Scientist: The target is a tetratricopeptide repeat protein from Actinomycetes: MVDVDMVIEGGPGWGVHRVTQKMVATDPAIVREAMDRTDNPLDRVGYAIALGEIEEAKGYLAISPDTMRKKIFTGDIAREEGRYVDAARHFSLLLGEAVGTPHEAVVLQHHGKSLFMEGRYGEAVQYLTTALDGLEADGRDEMAIVYTKCALDEARRRIAQDGAAEERA

The starting minibinder is: MTEEDIEELLENPDEEGVEEVIIYFKVRYRVQMKALERELKESDDEEEAKEIKEEMKEVEEQYEELIEVLEEKLEELEKQ

A model of the two together, with the target as the first chain:
């Protein structure tokens, strides 16, 4: 059972876990109902990821239009499957496409999140800080700003925690 | 992409692998420079600001040299 106090709400019944940075369902029934109601396969990908239904997410992804959102979800799914090296490589290449476009900041955010989950905290801070600068300059996606700040705080905490553990060792 | 991935790609380089490494370094350069620019903007200490500017110059020079070498390699592979 997911502790709702540890989750930053993204929508009804789902959010982002403040420690793991994973998309999670706090009320799976509400998420499943929303997933059943939408006709947009990319929305269904997001809901399936929140539900932890990765094979279902892949199915919806396969029939989705080849947009930047699909390309971002492709990397997200690799990350959710624990294929962190694949996800980081995917996002690194996707950033080459996204630089100079309105998509740059969100791709930086997703790349930073993947680096965080792989344990590359110093790099994650660099990418997430750059993402945050872009998101704040745009100002239109307040939830992305909140998620990025949370991920930054946690990445910095992990760096400090690793430093303290090394000193005691 | 990791240093091990880069080393593997450059051990037996082909056009696609070299192109991927070039993209990786161009993006990493952009991210590193923006992080240093932020540090410089937030610095209140003249000595610290000087050190940051020196690091920015070193990073720029290193990436320019690296990317130039990689682009020359890509041109060689394209002629084969």
């Amino acid at each position: 059972m997911v502790d709702v106090d540890m989750v930053i709400e993204g929508g009804p019944g789902w959010g982002v876990h403040r420690v793991t940075q994973k998309m999670v369902a706090t009320d799976p029934a509400i998420v499943r109902e929303a997933m059943d109601r939408t006709d947009n396969p990319l929305d269904r990908v997001g809901y399936a990821i929140a539900l932890g239904e990765i094979e279902e997410a892949k199915g919806y992804l396969a029939i989705s239009p080849d947009t930047m959102r699909k390309k971002i979800f492709t990397g997200d799914i690799a990350r959710e499957e624990g294929r962190y090296v694949d996800a980081a490589r995917h996002f690194s290449l996707l950033l080459g496409e996204a630089v100079g476009t309105p998509h740059e900041a969100v791709v930086l955010q997703h790349h930073g999140k993947s680096l965080f989950m792989e344990g590359r905290y110093g790099e994650a801070v660099q990418y997430l800080t750059t993402a945050l600068d872009g998101l704040e300059a745009d100002g239109r996606d307040e939830m992305a700003i909140v998620y990025t700040k949370c991920a930054l705080d946690e990445a910095r905490r992990r760096i400090a925690q690793d430093g303290a553990a090394e000193e005691r060792a | 992409m990791t240093e091990e991935d880069i080393e593997e790609l450059l051990e037996n380089p082909d056009e696609e692998g070299v192109e991927e490494v070039i993209i990786y370094f161009k993006v990493r350069y952009r991210v590193q420079m923006k992080a240093l620019e932020r540090e410089l903007k937030e610095s209140d200490d003249e000595e610290e600001a000087k050190e940051i500017k020196e690091e920015m110059k070193e990073v720029e020079e290193q990436y320019e040299e690296l990317i130039e070498v990689l682009e020359e390699k890509l041109e060689e592979l394209e002629k084969q």

Colleague: The structures and binding changes here are all computed predictions, not measurements.

Scientist: What happens with the binder replacements M1I, T2D and V31A?

Colleague: That mutant ranks far worse. Originally, the Met1 backbone hydrogen-bonds to target Arg120, Thr2 grazes Glu118 and Arg120, and Val31, in the binder's second helix, rests against Gln126 and Tyr127. Alanine may leave a gap there, but the mutant has no reliable docked position, so the cause is uncertain.

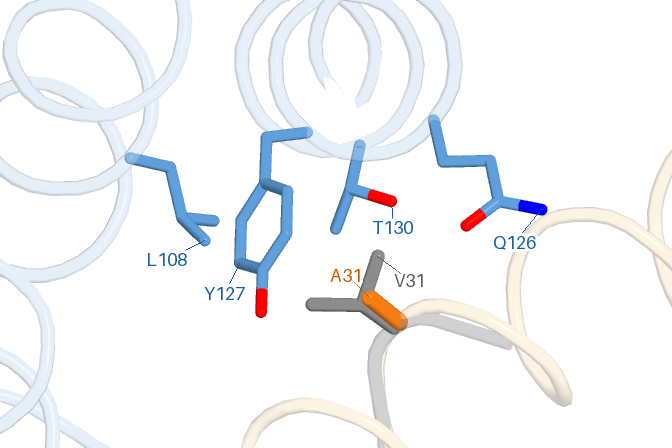
V31A overlaid on the earlier pose, with the old side chain gray, the new one orange, and target Leu108, Gln126, Tyr127 and Thr130 blue. Dashes in these pictures mark polar contacts in a single prediction; only those that persist from model to model count as bonds in the text.

Scientist: How about M1W with R38N?

Colleague: They are expected to hurt badly. Arg38, farther along the second helix, lies against target Thr129 and forms a salt bridge with Asp133. Asparagine is shorter and uncharged, so it cannot supply that bridge. The mutant's placement is unresolved, though, and the bulky tryptophan at the binder's tip may contribute.

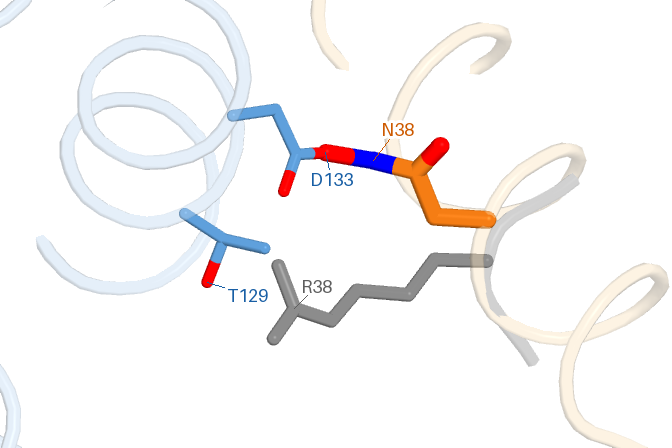
R38N beside target Thr129 and Asp133.

Scientist: And R30V, K34S and R38L together?

Colleague: They are predicted to be strongly deleterious, leaving no dependable pose. In the starting design, Arg30 touches target Val99 and pairs with Glu104, while Lys34 leans on Thr130. Removing three positive charges from one helix face, including the partners of Glu104 and Asp133, plausibly costs too much.

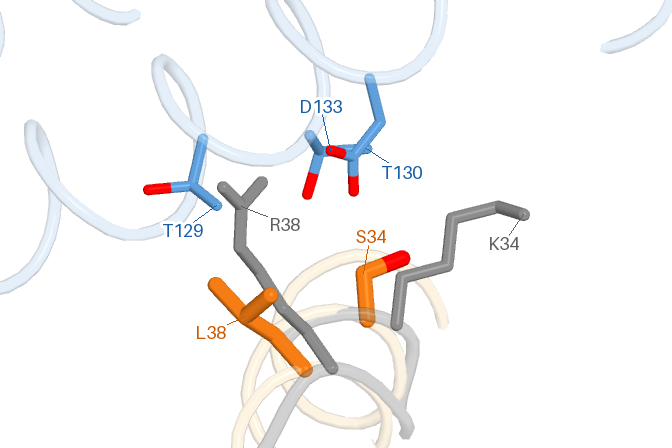
R38L and K34S superimposed on the earlier pose, near target Thr129, Thr130 and Asp133.

Scientist: What about Y24T, R30H and K34S?

Colleague: The combination is predicted to be neutral. His30 keeps the contact with target Val99 and trades the Glu104 salt bridge for a hydrogen bond. Ser34 still reaches Thr130. Thr24 brushes Ser92, as tyrosine does, but no longer Glu123, and the binder's Met1 loses its bond to Arg120. So neither that bond nor a positive charge at 30 or 34 looks essential. We keep the starting design.

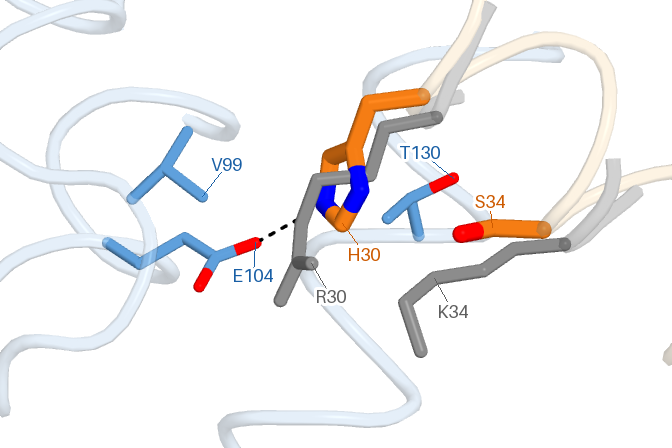
R30H and K34S with target Val99, Glu104 and Thr130.

Scientist: How do E19K, I23T and R30Y fare?

Colleague: This mutant outperforms the start in silico and becomes the working design. Tyr30 lies against target Val99 and Glu104 and hydrogen-bonds to the latter. A ring with a polar tip suits neighboring greasy and acidic residues, which may explain the gain, although the replacement is not isolated. Thr23 preserves isoleucine's contact with Leu93, and position 19 makes no lasting contact with either side chain.

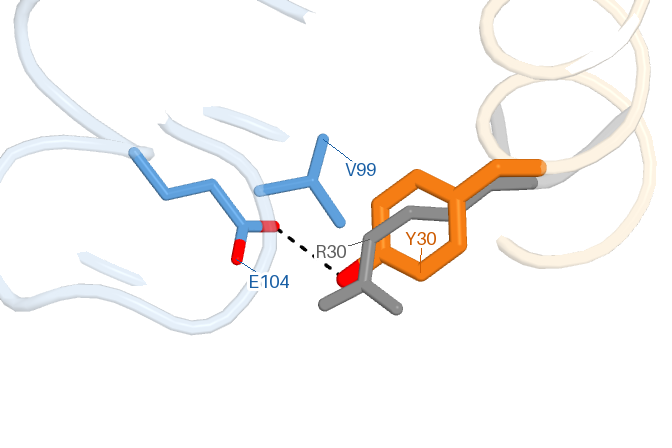
R30Y alongside target Val99 and Glu104.

Scientist: On that background, what do D5E, E20D and V31E do?

Colleague: They are predicted to diminish binding sharply, and no convincing complex emerges. In the working design, Asp5 in the first helix skims target Val85, while Glu20 forms a salt bridge with Arg89 and touches Leu93. Both replacements there keep the charge. V31E instead puts an acid where valine nestles against Gln126 and Tyr127, so it is the likelier suspect, since burying a charge is costly.

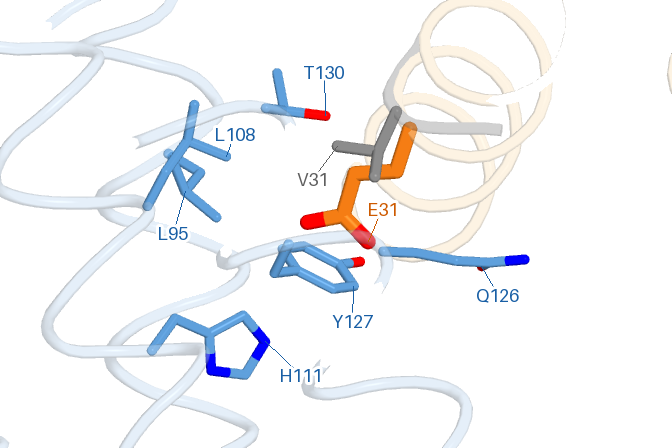
V31E mapped onto the earlier pose, among target Leu95, Leu108, His111, Gln126, Tyr127 and Thr130.

Scientist: And D5E with V27S and R28H?

Colleague: That mutant ranks worse. Val27's hydrophobic contact with target Leu95 gives way to a hydrogen bond from serine to the Ser92 backbone. Arg28 rests on Tyr127, whereas histidine only grazes it and Gln126. The binder's Glu5 and Glu20 fit more closely against Val85 and Arg89, respectively, but apparently this does not repay the lost packing mid-helix.

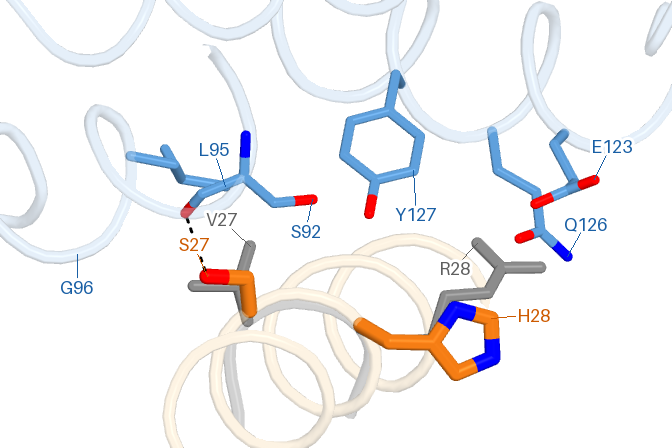
V27S and R28H facing target Ser92, Leu95, Gly96, Glu123, Gln126 and Tyr127.

Scientist: What is the prediction for E20T, T23A and Y24F?

Colleague: A large drop in binding, with no trustworthy pose. Threonine cannot replace Glu20's salt bridge to target Arg89, and alanine offers Leu93 less surface than Thr23. Phenylalanine removes the hydroxyl from Tyr24, which only lightly meets Ser92, Arg120 and Glu123. A weakened hold around Arg89 and Leu93 is a reasonable guess.

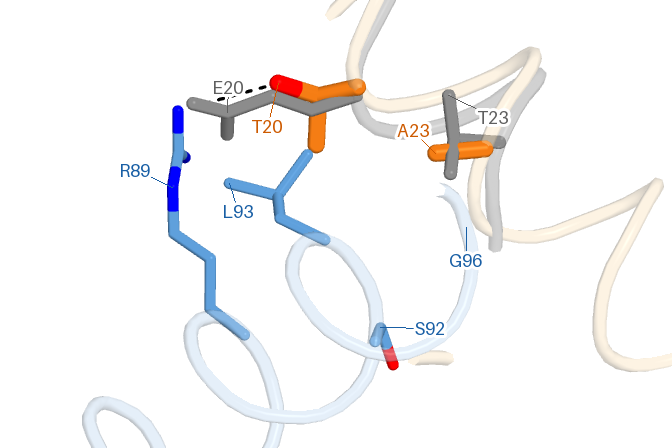
E20T and T23A near target Arg89, Ser92, Leu93 and Gly96.

Scientist: What about E20Y plus V31Q?

Colleague: The pair underperforms heavily in silico, again without a credible docking. Tyrosine removes the negative charge facing target Arg89, and glutamine brings a longer, polar side chain to valine's place against Gln126 and Tyr127. Either could be responsible.

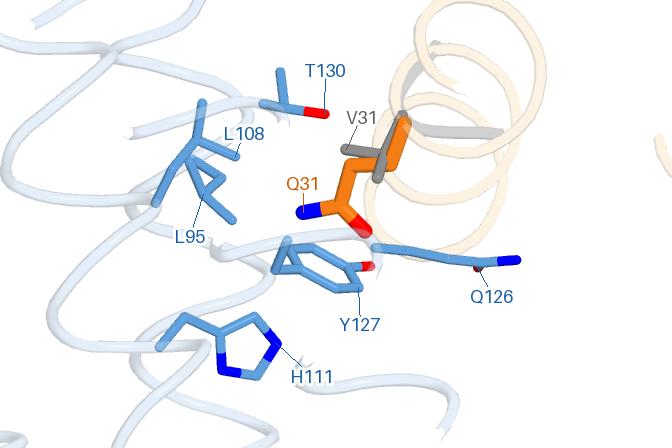
V31Q placed on the earlier pose, amid target Leu95, Leu108, His111, Gln126, Tyr127 and Thr130.

Scientist: Do T2A, L9Y and V27I change anything?

Colleague: The ranking is essentially unchanged, so they are not carried forward. Ile27 retains the contact with target Leu95 and adds Gly96. Tyr9 settles against Arg89, which leucine merely skims, and the binder's Ala35 now meets Gln126. Ala2 keeps only a faint touch on Arg120. Position 27 seems to tolerate a slightly larger hydrophobe, but the contacts don't explain why the extra packing brings no gain.

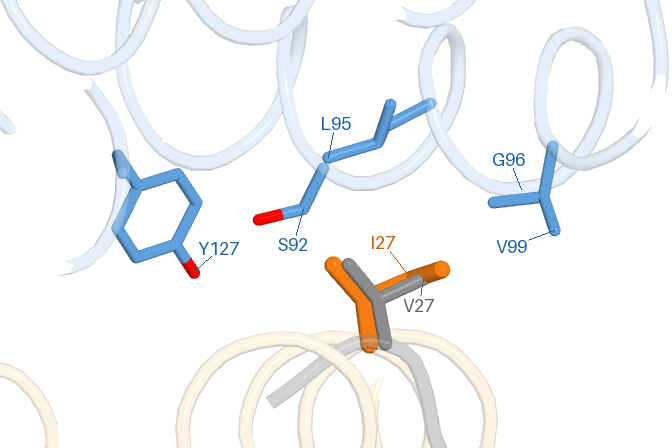
V27I with target Ser92, Leu95, Gly96, Val99 and Tyr127.

Scientist: And Y24R alone?

Colleague: It is predicted to boost binding, and it joins the working design. Where tyrosine makes only glancing contacts, arginine lies along target Arg89, Ser92 and Leu93. Elsewhere on the binder, Glu20 gains packing against Arg89, Val27 against Ser92, and Ala35 against Gln126. The benefit comes despite a positive charge near Arg89, suggesting that the fit of arginine's hydrocarbon stem is what matters.

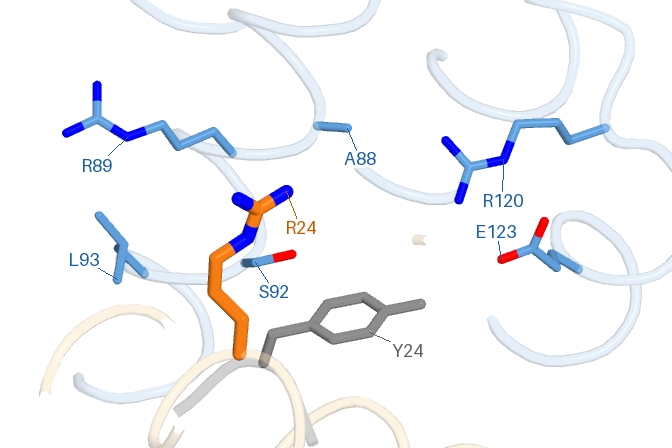
Y24R among target Ala88, Arg89, Ser92, Leu93, Arg120 and Glu123.

Scientist: How about K41R and E71M?

Colleague: They are expected to make little difference, and the working design stands. Arg41 just reaches target Asp133, where lysine has no persistent contact. Position 71, in the third helix, engages the target neither before nor after, and the binder's Val27 loses its contact with Ser92. Both replacements appear too peripheral to matter much.

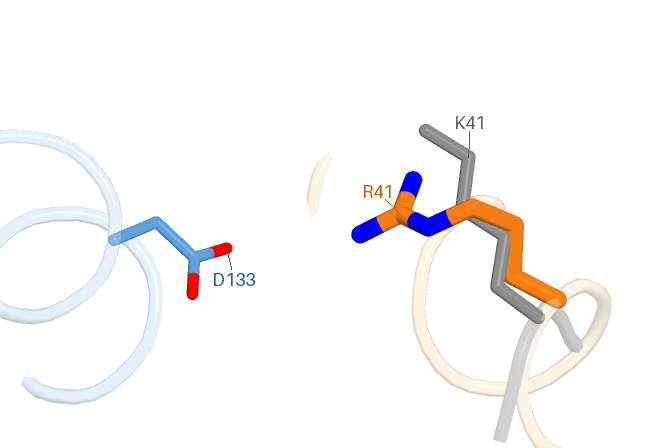
K41R near target Asp133.

Scientist: What comes of E20D with R24I?

Colleague: They are predicted to be beneficial, and both enter the working design. Ile24 covers target Arg89, Ser92 and Leu93 just as arginine does, without placing one positive charge beside another, which may account for the improvement. Asp20 packs less against Arg89 but keeps the salt bridge and the Leu93 contact. Its acceptance here also suggests that E20D is not the main problem in the mutant containing V31E.

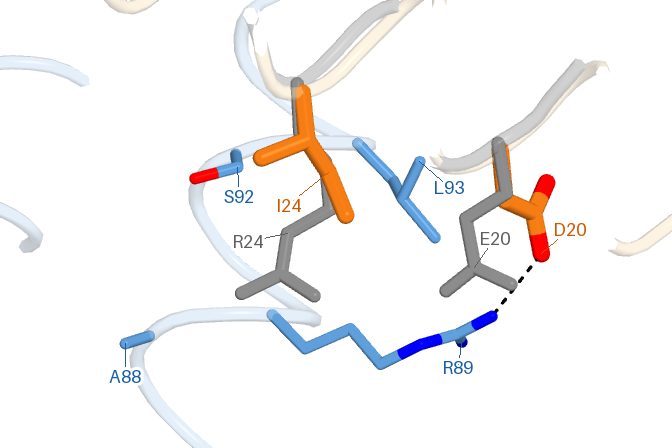
R24I and E20D beside target Ala88, Arg89, Ser92 and Leu93.

Scientist: And R28Q, Y30T and R38K?

Colleague: That mutant ranks much worse. Thr30 loses tyrosine's hold on target Val99 and Glu104. Arg38, which now hydrogen-bonds to Thr129's side chain and backbone, becomes a lysine that touches Thr129 and pairs with Asp133 but lacks those bonds. Gln28 removes a positive charge near Arg120, yet only brushes it, Glu123 and Tyr127. The binder's Val27 and Lys34 also slip off Ser92 and Thr130, respectively. The losses at 30 and 38 probably outweigh the charge relief.

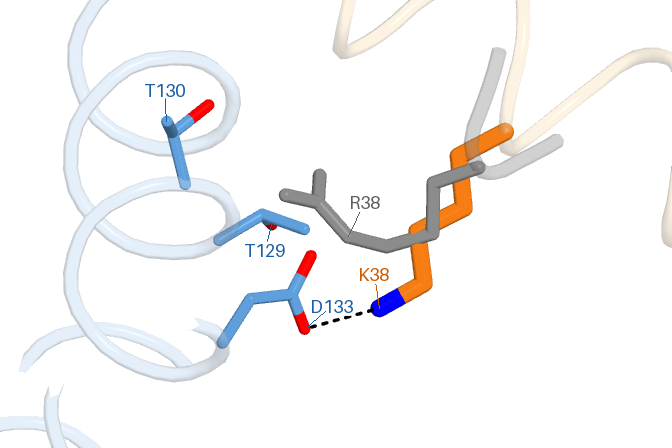
R38K with target Thr129, Thr130 and Asp133.

Scientist: What about I24F, V27E and R38Q?

Colleague: They are expected to hurt severely, and the binder has no well-defined position. Phenylalanine may fit poorly in Ile24's place against target Arg89, Ser92 and Leu93. Glutamate puts a charge where Val27 meets Ser92 and Leu95, and glutamine may not reproduce Arg38's bonds to Thr129. Their effects cannot be separated.

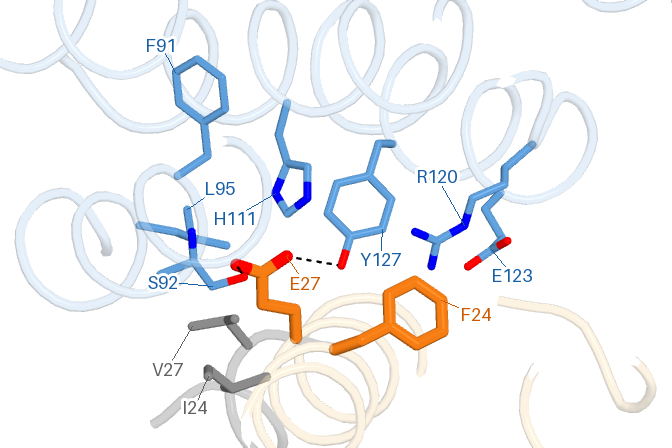
V27E and I24F overlaid on the earlier pose, near target Phe91, Ser92, Leu95, His111, Arg120, Glu123 and Tyr127.

Scientist: Which design comes out best overall?

Colleague: The one carrying E19K, E20D, I23T, Y24I and R30Y. It ranks far better than the start, with a confidently predicted interface: MTEEDIEELLENPDEEGVKDVITIFKVRYYVQMKALERELKESDDEEEAKEIKEEMKEVEEQYEELIEVLEEKLEELEKQ

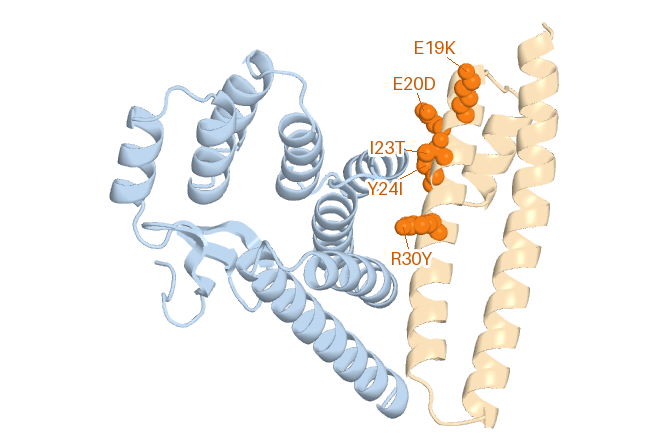
The final complex, with the target pale blue, the binder pale orange, and side chains that differ from the start as orange spheres.

Scientist: So what does this target want from a binder?

Colleague: The predictions favor one face of the binder's second helix, hydrophobic in the middle and polar at the ends. They favor an acid at 20 for target Arg89, and threonine or isoleucine at 23 for Leu93. Position 24 does best with a side chain that lies along Arg89, Ser92 and Leu93, preferably uncharged like isoleucine. Position 27 suits valine or isoleucine against Leu95, and 31 suits valine against Gln126 and Tyr127. At 30, they favor reaching both Val99 and Glu104, as tyrosine does. Lysine or serine at 34 can meet Thr130, and arginine at 38 holds the region of Thr129 and Asp133.

The predictions argue against polar or charged side chains at 27 and 31, shrinking 31 to alanine, valine or threonine at 30, losing the acid at 20, and replacing Arg38. Those warnings all come from mutants with several replacements, so each is an inference.